The binder covered a patch on an AsnC family protein from Paracoccaceae made up of one face of a helix, the loop after it and the edge of a strand. Glutamates lay beside a small nonpolar area formed by an alanine and a leucine.

Target sequence: MTTCVFVQIRCKPGTTYKVAEEIALREIHSELYSTSGEYDLLMKLYIPEGEDIGKFINEHLLDIDGIERSLTTLTFKAF

Starting nanobody (VHH) sequence: QVQLQESGGGLVQPGGSLRLSCAASGSISDDNVMGWYRQTPGNQRELVATITIRGSAYYADSLKGRFTISRENAENTVYLQMNSLKPEDTAIYYCKYAYGMGGGRRASYWGQGTQVTVSS

Folding the sequences together gives this model.
Amino acid sequence: MTTCVFVQIRCKPGTTYKVAEEIALREIHSELYSTSGEYDLLMKLYIPEGEDIGKFINEHLLDIDGIERSLTTLTFKAF
Amino acid sequence: QVQLQESGGGLVQPGGSLRLSCAASGSISDDNVMGWYRQTPGNQRELVATITIRGSAYYADSLKGRFTISRENAENTVYLQMNSLKPEDTAIYYCKYAYGMGGGRRASYWGQGTQVTVSS
Repeated sequence: MTTCVFVQIRCKPGTTYKVAEEIALREIHSELYSTSGEYDLLMKLYIPEGEDIGKFINEHLLDIDGIERSLTTLTFKAF
Repeated sequence: QVQLQESGGGLVQPGGSLRLSCAASGSISDDNVMGWYRQTPGNQRELVATITIRGSAYYADSLKGRFTISRENAENTVYLQMNSLKPEDTAIYYCKYAYGMGGGRRASYWGQGTQVTVSS
């Protein structure tokens, strides 16, 4: 059973669309939005069963040039 | 609906080369990602390479330098040039087409697959 998580991504000025393109190339997200506020992107993704959530995000997302920081929100139940 | 047709697979000796192609037809979006995945029996499909309509490409780390992805947008066709092939590259190679559905969601389509066999 896969785990659904949300990741908010803060990008360096002027890089948000480039970061979004890199995410799309890696094909790790189910949904991706630009947002207002402290973060620039909101990503929904499903972590494969058996994967460490933090390791998966670090290995597949956080090496993208342009990301300043991220916040991962775990989910427990969908209604 | 998008249909994908892969071709170019086959049997090759170690060290050899193959070029895969995948043509997309149907309702083609203006902004999409096409790419290649591969699968061996008993394993999940793994990403090989992807490419945007603007030509930006991403490769799995283990394949970097040996494989090159390219695309011809006028024909909605993506290519995978595979050089220095090894027996470990033996797999079914699948074309994938992914696009945004609006509202931030993505959809994808898969081809039927083409067999690549690298025999020692």

All structures and binding outcomes here were computer predictions, not measurements. Residues are numbered sequentially along each chain, not by an antibody scheme.

In the starting design, the binder's Tyr37, Thr50 and Lys96 surrounded target Glu27 in the loop. CDR2 lay against target Glu21, Leu25 and Arg26 on the helix, while the CDR3 backbone paired with the strand at target Ser30 and Leu32. Each mutant was made from the best design so far and compared with it.

The swap R105Y, in CDR3, was predicted to be harmful. Arg105 had rested against target Glu31, where a positive side chain suited an acidic neighbor. The mutant could not be placed reliably on the target, so what the tyrosine did was unknown.

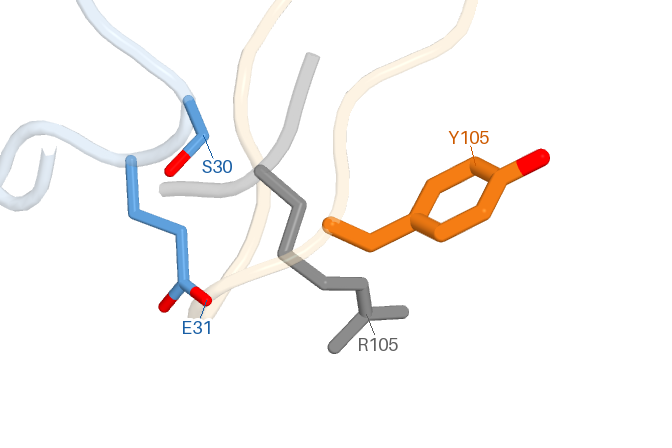
R105Y overlaid on the earlier design's pose near target Ser30 and Glu31, with the old side chain gray, the new one orange and target residues blue. In every panel, a dashed line is a polar contact in that particular model; the description keeps to bonds found in a majority of the models.

G100P, also in CDR3, was predicted to be helpful and was kept. Neither glycine nor proline touched the target consistently, so contacts did not explain the gain. Proline restricts the backbone and may have steadied this glycine-rich loop.

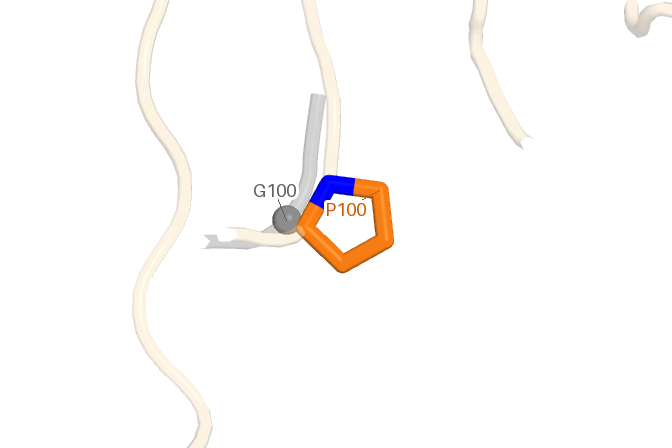
G100P, with no target residue near enough to be drawn.

A mutant combining Y58S in CDR2 with K96Q in CDR3 was predicted to be very harmful. Tyr58 had lain against target Leu25 and Arg26, and Lys96 had formed a salt bridge with target Glu27. Serine lacks the ring and glutamine the charge, so either loss could have mattered, but the mutant's pose was too uncertain to interpret.

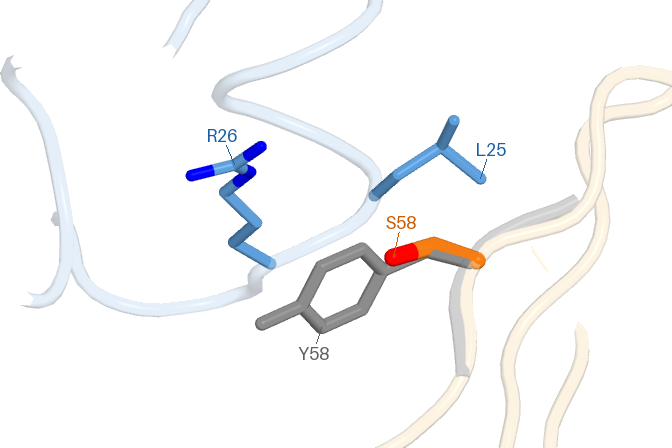
Y58S overlaid on the earlier design's pose beside target Leu25 and Arg26.

The CDR2 swap T52S was predicted to be helpful and joined the best design so far. Thr52 had touched target Glu21 and Leu25. Serine gave up the leucine contact but hydrogen-bonded to the glutamate, while binder Val33 lost touch with target Ala24. Removing the methyl group probably let the hydroxyl turn toward the carboxylate.

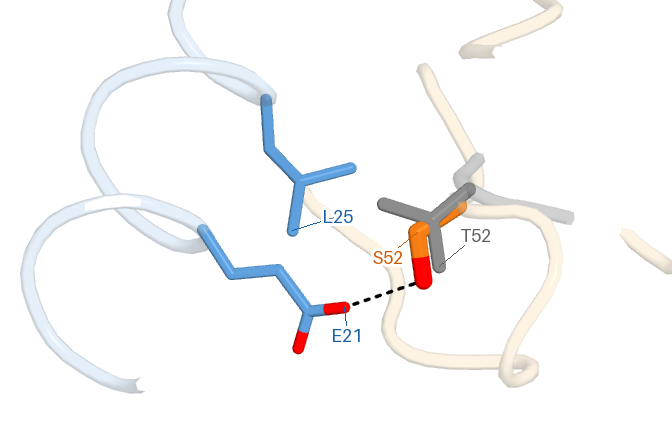
T52S beside target Glu21 and Leu25.

Together, A98R and R106L in CDR3 were predicted to be harmless but no improvement, and were not kept. Ala98 had only grazed target Glu27, whereas arginine formed a salt bridge with it and hydrogen-bonded to the backbone of target Ala24. Leu106 stayed against target His29 but lost the bridge that Arg106 had made to that same glutamate. Contacts with target Glu31 and Leu32 also disappeared, so gains and losses apparently cancelled.

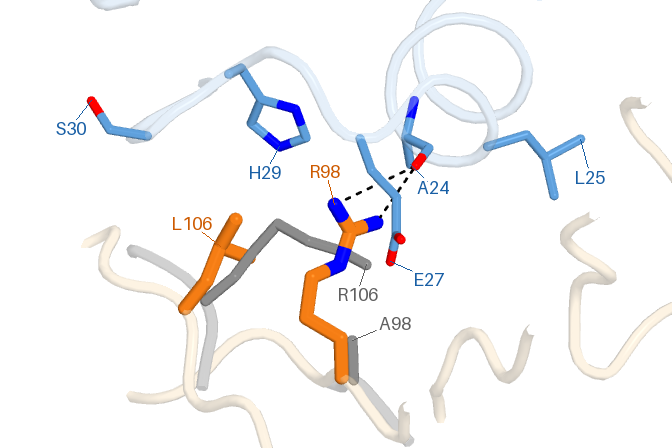
A98R and R106L among target Ala24, Leu25, Glu27, His29 and Ser30.

Pairing A57S in CDR2 with A98S in CDR3 was predicted to be helpful, and both were carried forward. Binder residue 57 only brushed target Leu25 before and after, but Ser98 gained a hydrogen bond to target Glu27. Elsewhere, binder Ser56 gained one to target Lys18, and binder Arg105 lost a salt bridge to target Glu31. The hydroxyl of Ser98 was a plausible source of the benefit, although neither swap was tested alone.

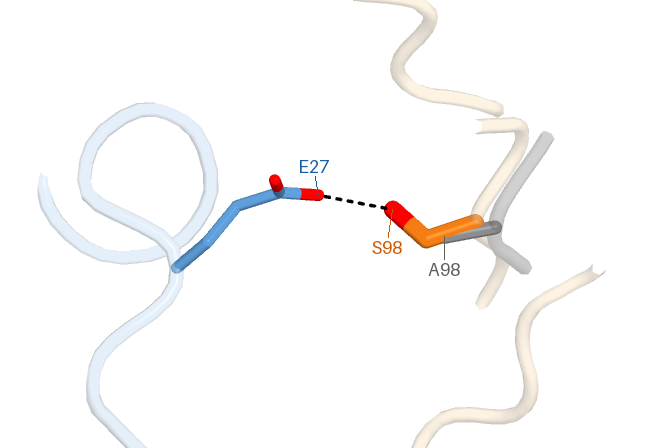
A98S beside target Glu27.

V33H in CDR1, made with the reversal S52T, was predicted to be very harmful. Histidine touched target Ala24 as well as Leu25, the valine's partner. Threonine, however, lost the hydrogen bond to target Glu21, and binder Ser56 lost its bond to target Lys18. Extra packing seemed a poor exchange for these polar contacts.

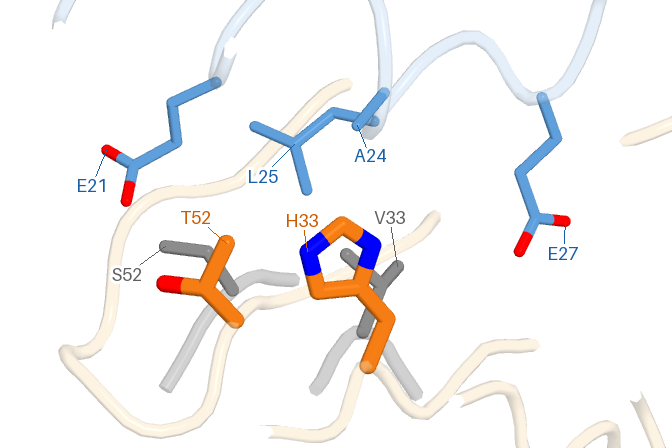
V33H and S52T with target Glu21, Ala24, Leu25 and Glu27.

The CDR2 mutant carrying T50R and Y58F was predicted to be harmful. Arg50 kept threonine's hydrogen bond to the backbone of target Leu25, added another to target Ala24 and formed a salt bridge with target Glu27. Yet binder Tyr37 stopped packing against that glutamate, and Phe58 retained target Arg26 but lost Leu25. The long arginine may have crowded a site that was already well served, or the tyrosine hydroxyl may have been missed.

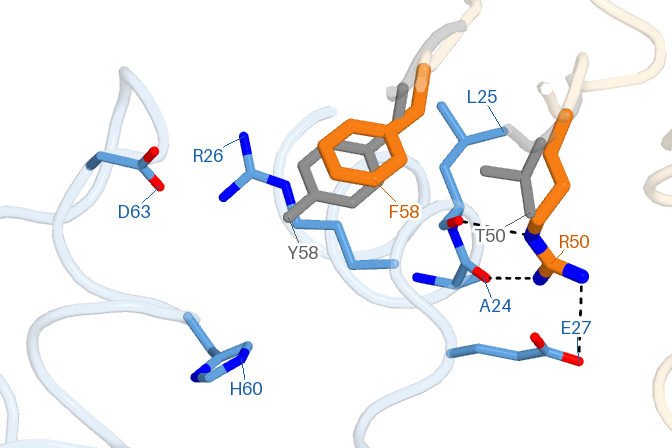
T50R and Y58F with nearby target residues, including Ala24, Leu25, Arg26 and Glu27.

In CDR3, S98G with G104N was predicted to be very harmful. Gly98 could not hydrogen-bond to target Glu27. Asn104 touched target Glu31 and made a backbone hydrogen bond to target Tyr33, but binder Gly103 lost its own bond to that tyrosine, and the backbone pairing with target Leu32 broke. Both the loop and strand contacts were thus disturbed, and their shares of the damage could not be separated.

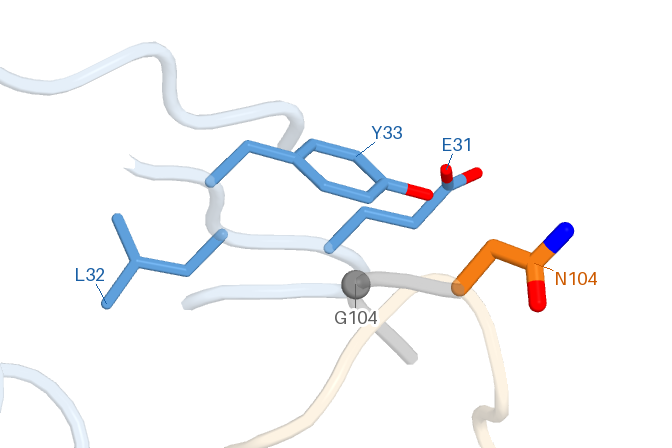
G104N beside target Glu31, Leu32 and Tyr33.

R54S in CDR2 and R106K in CDR3 were jointly predicted to be harmful. Lys106 hydrogen-bonded to the backbone of target His29 and Ser30, which the arginine had by then scarcely reached. Ser54 replaced a salt bridge to target Glu21 with a hydrogen bond, and binder Ser56 let go of target Lys18. The lost charge pairing may have outweighed the new bonds.

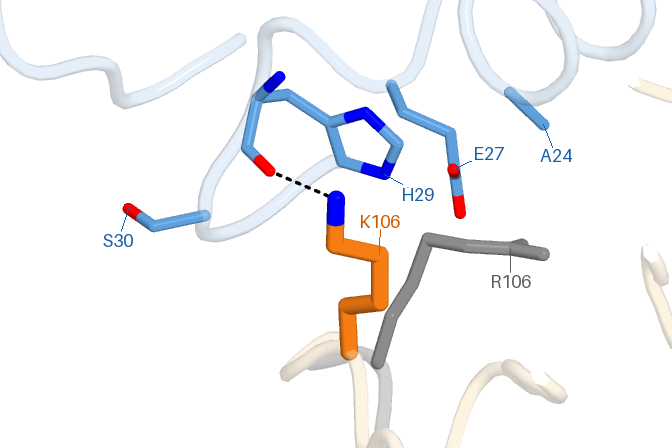
R106K near target Ala24, Glu27, His29 and Ser30.

On its own, G104A was predicted to be harmful. Alanine pressed against target Glu31, Leu32 and Tyr33, but glycine's backbone hydrogen bond to the leucine vanished, and a regained salt bridge from binder Arg105 to target Glu31 did not compensate. The Asn104 mutant had lost the same bond, which suggested that a side chain here hindered pairing with the strand.

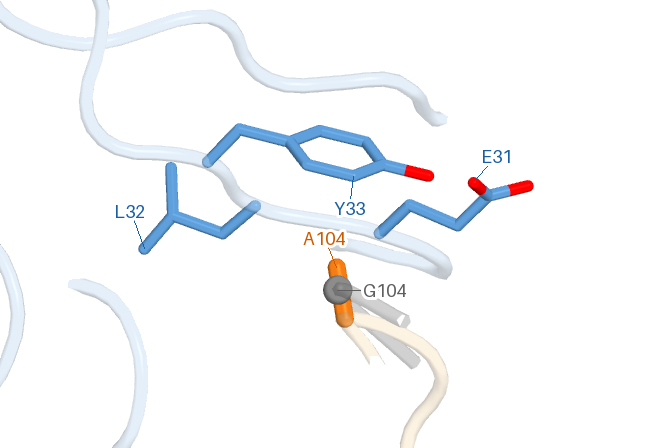
G104A beside target Glu31, Leu32 and Tyr33.

The mutant with V33I in CDR1 and G102S in CDR3 was predicted to be helpful and became the best design so far. Isoleucine covered both target Ala24 and Leu25, where valine had reached only the leucine. Binder residue 102 made no lasting contact in either form. Better filling of the nonpolar patch was the simplest explanation, though an effect of serine on the loop remained possible.

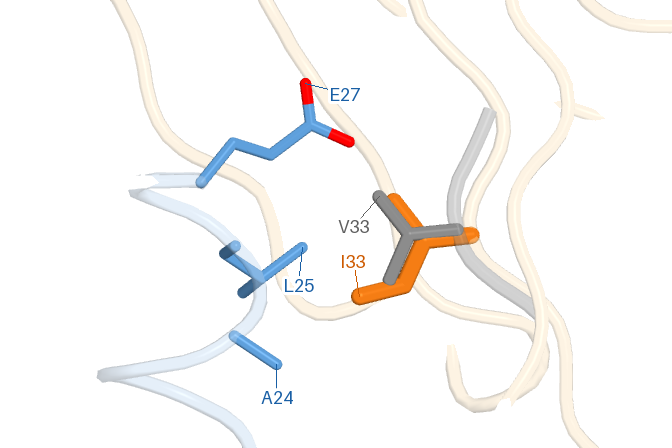
V33I near target Ala24, Leu25 and Glu27.

S52I, in CDR2, was predicted to be very harmful. Isoleucine still touched target Glu21 but could not hydrogen-bond to it, probably leaving the carboxylate against a nonpolar group and short of a partner.

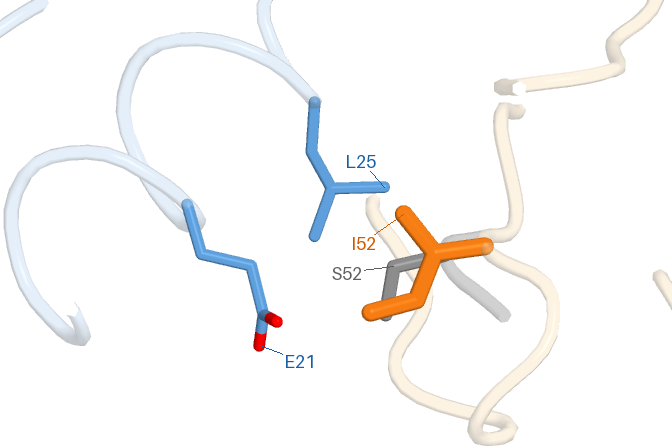
S52I beside target Glu21 and Leu25.

Combining R54M in CDR2 with G103M in CDR3 was predicted to be harmful. Met54 hardly reached target Glu21, with which arginine had formed a salt bridge, whereas Met103 kept glycine's backbone hydrogen bond to target Tyr33. The lost charge seemed the likelier cause, although neither swap was made alone.

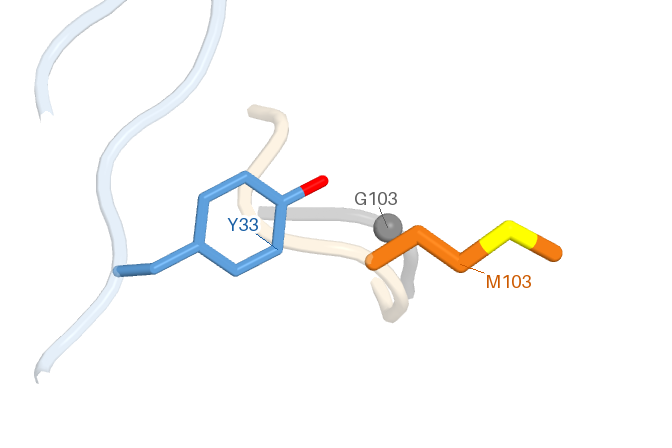
G103M beside target Tyr33.

Two aromatic swaps, I33Y and S52W, were together predicted to be very harmful. The new tyrosine kept isoleucine's contacts and hydrogen-bonded to target Glu27 and the backbone of target Ala24, and the tryptophan spread across target Glu21, Ala24 and Leu25. Meanwhile, the hydrogen bonds from binder Ser52, Ser56 and Gly104 to target Glu21, Lys18 and Leu32, respectively, were lost. The bulky rings may have pushed the binder out of register.

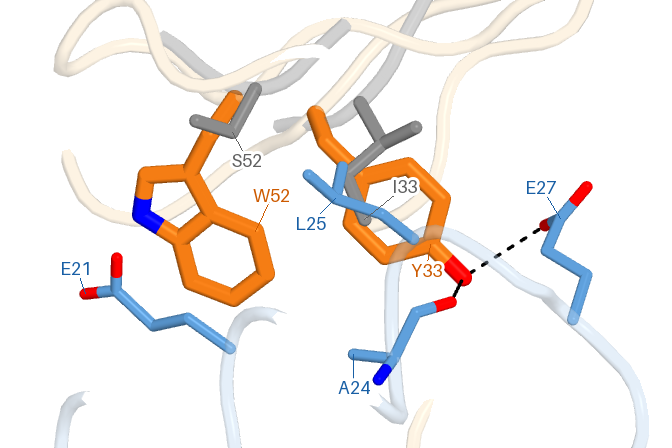
I33Y and S52W with target Glu21, Ala24, Leu25 and Glu27.

S52T by itself was predicted to be harmful. Threonine regained contact with target Leu25 but again lost serine's hydrogen bond to target Glu21, which suggested that the bond was worth more than the packing.

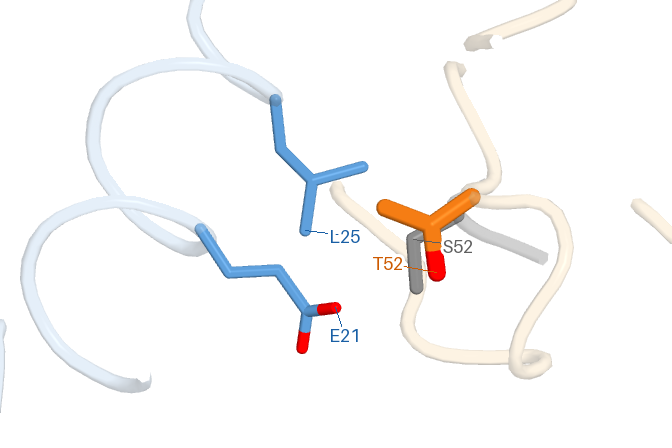
S52T beside target Glu21 and Leu25.

The best design overall carried V33I, T52S, A57S, A98S, G100P and G102S. Together these swaps were predicted to be very helpful relative to the start, and the interface was modelled with confidence.

Final nanobody sequence: QVQLQESGGGLVQPGGSLRLSCAASGSISDDNIMGWYRQTPGNQRELVATISIRGSSYYADSLKGRFTISRENAENTVYLQMNSLKPEDTAIYYCKYSYPMSGGRRASYWGQGTQVTVSS

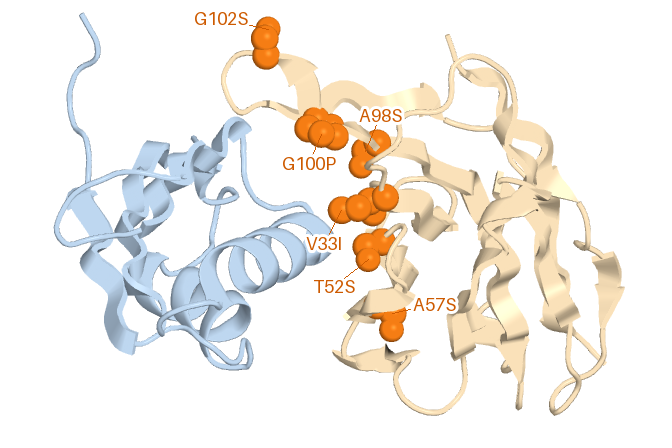
The final complex, with the target pale blue, the binder pale orange and the side chains that differ from the start as orange spheres.

Against the helix, the predictions favored a binder that met target Glu21 with the small hydroxyl side chains of Ser52 and Ser56 and the positive charge of Arg54. They also favored an aliphatic Ile33 over target Ala24 and Leu25, and the ring of Tyr58 against target Leu25 and Arg26. In the loop, target Glu27 was best served by binder Tyr37, Thr50, Lys96 and Ser98, which between them supplied packing, hydrogen bonds and a salt bridge. Along the strand, the preferred binder kept Gly104 for backbone pairing with target Leu32, and Arg105 beside target Glu31. The predictions weighed against anything larger than serine at binder position 52, a side chain at 104 and, less certainly, rings at 33 or loss of charge at 54, 96 and 105. Added contacts seldom helped when they displaced several established ones.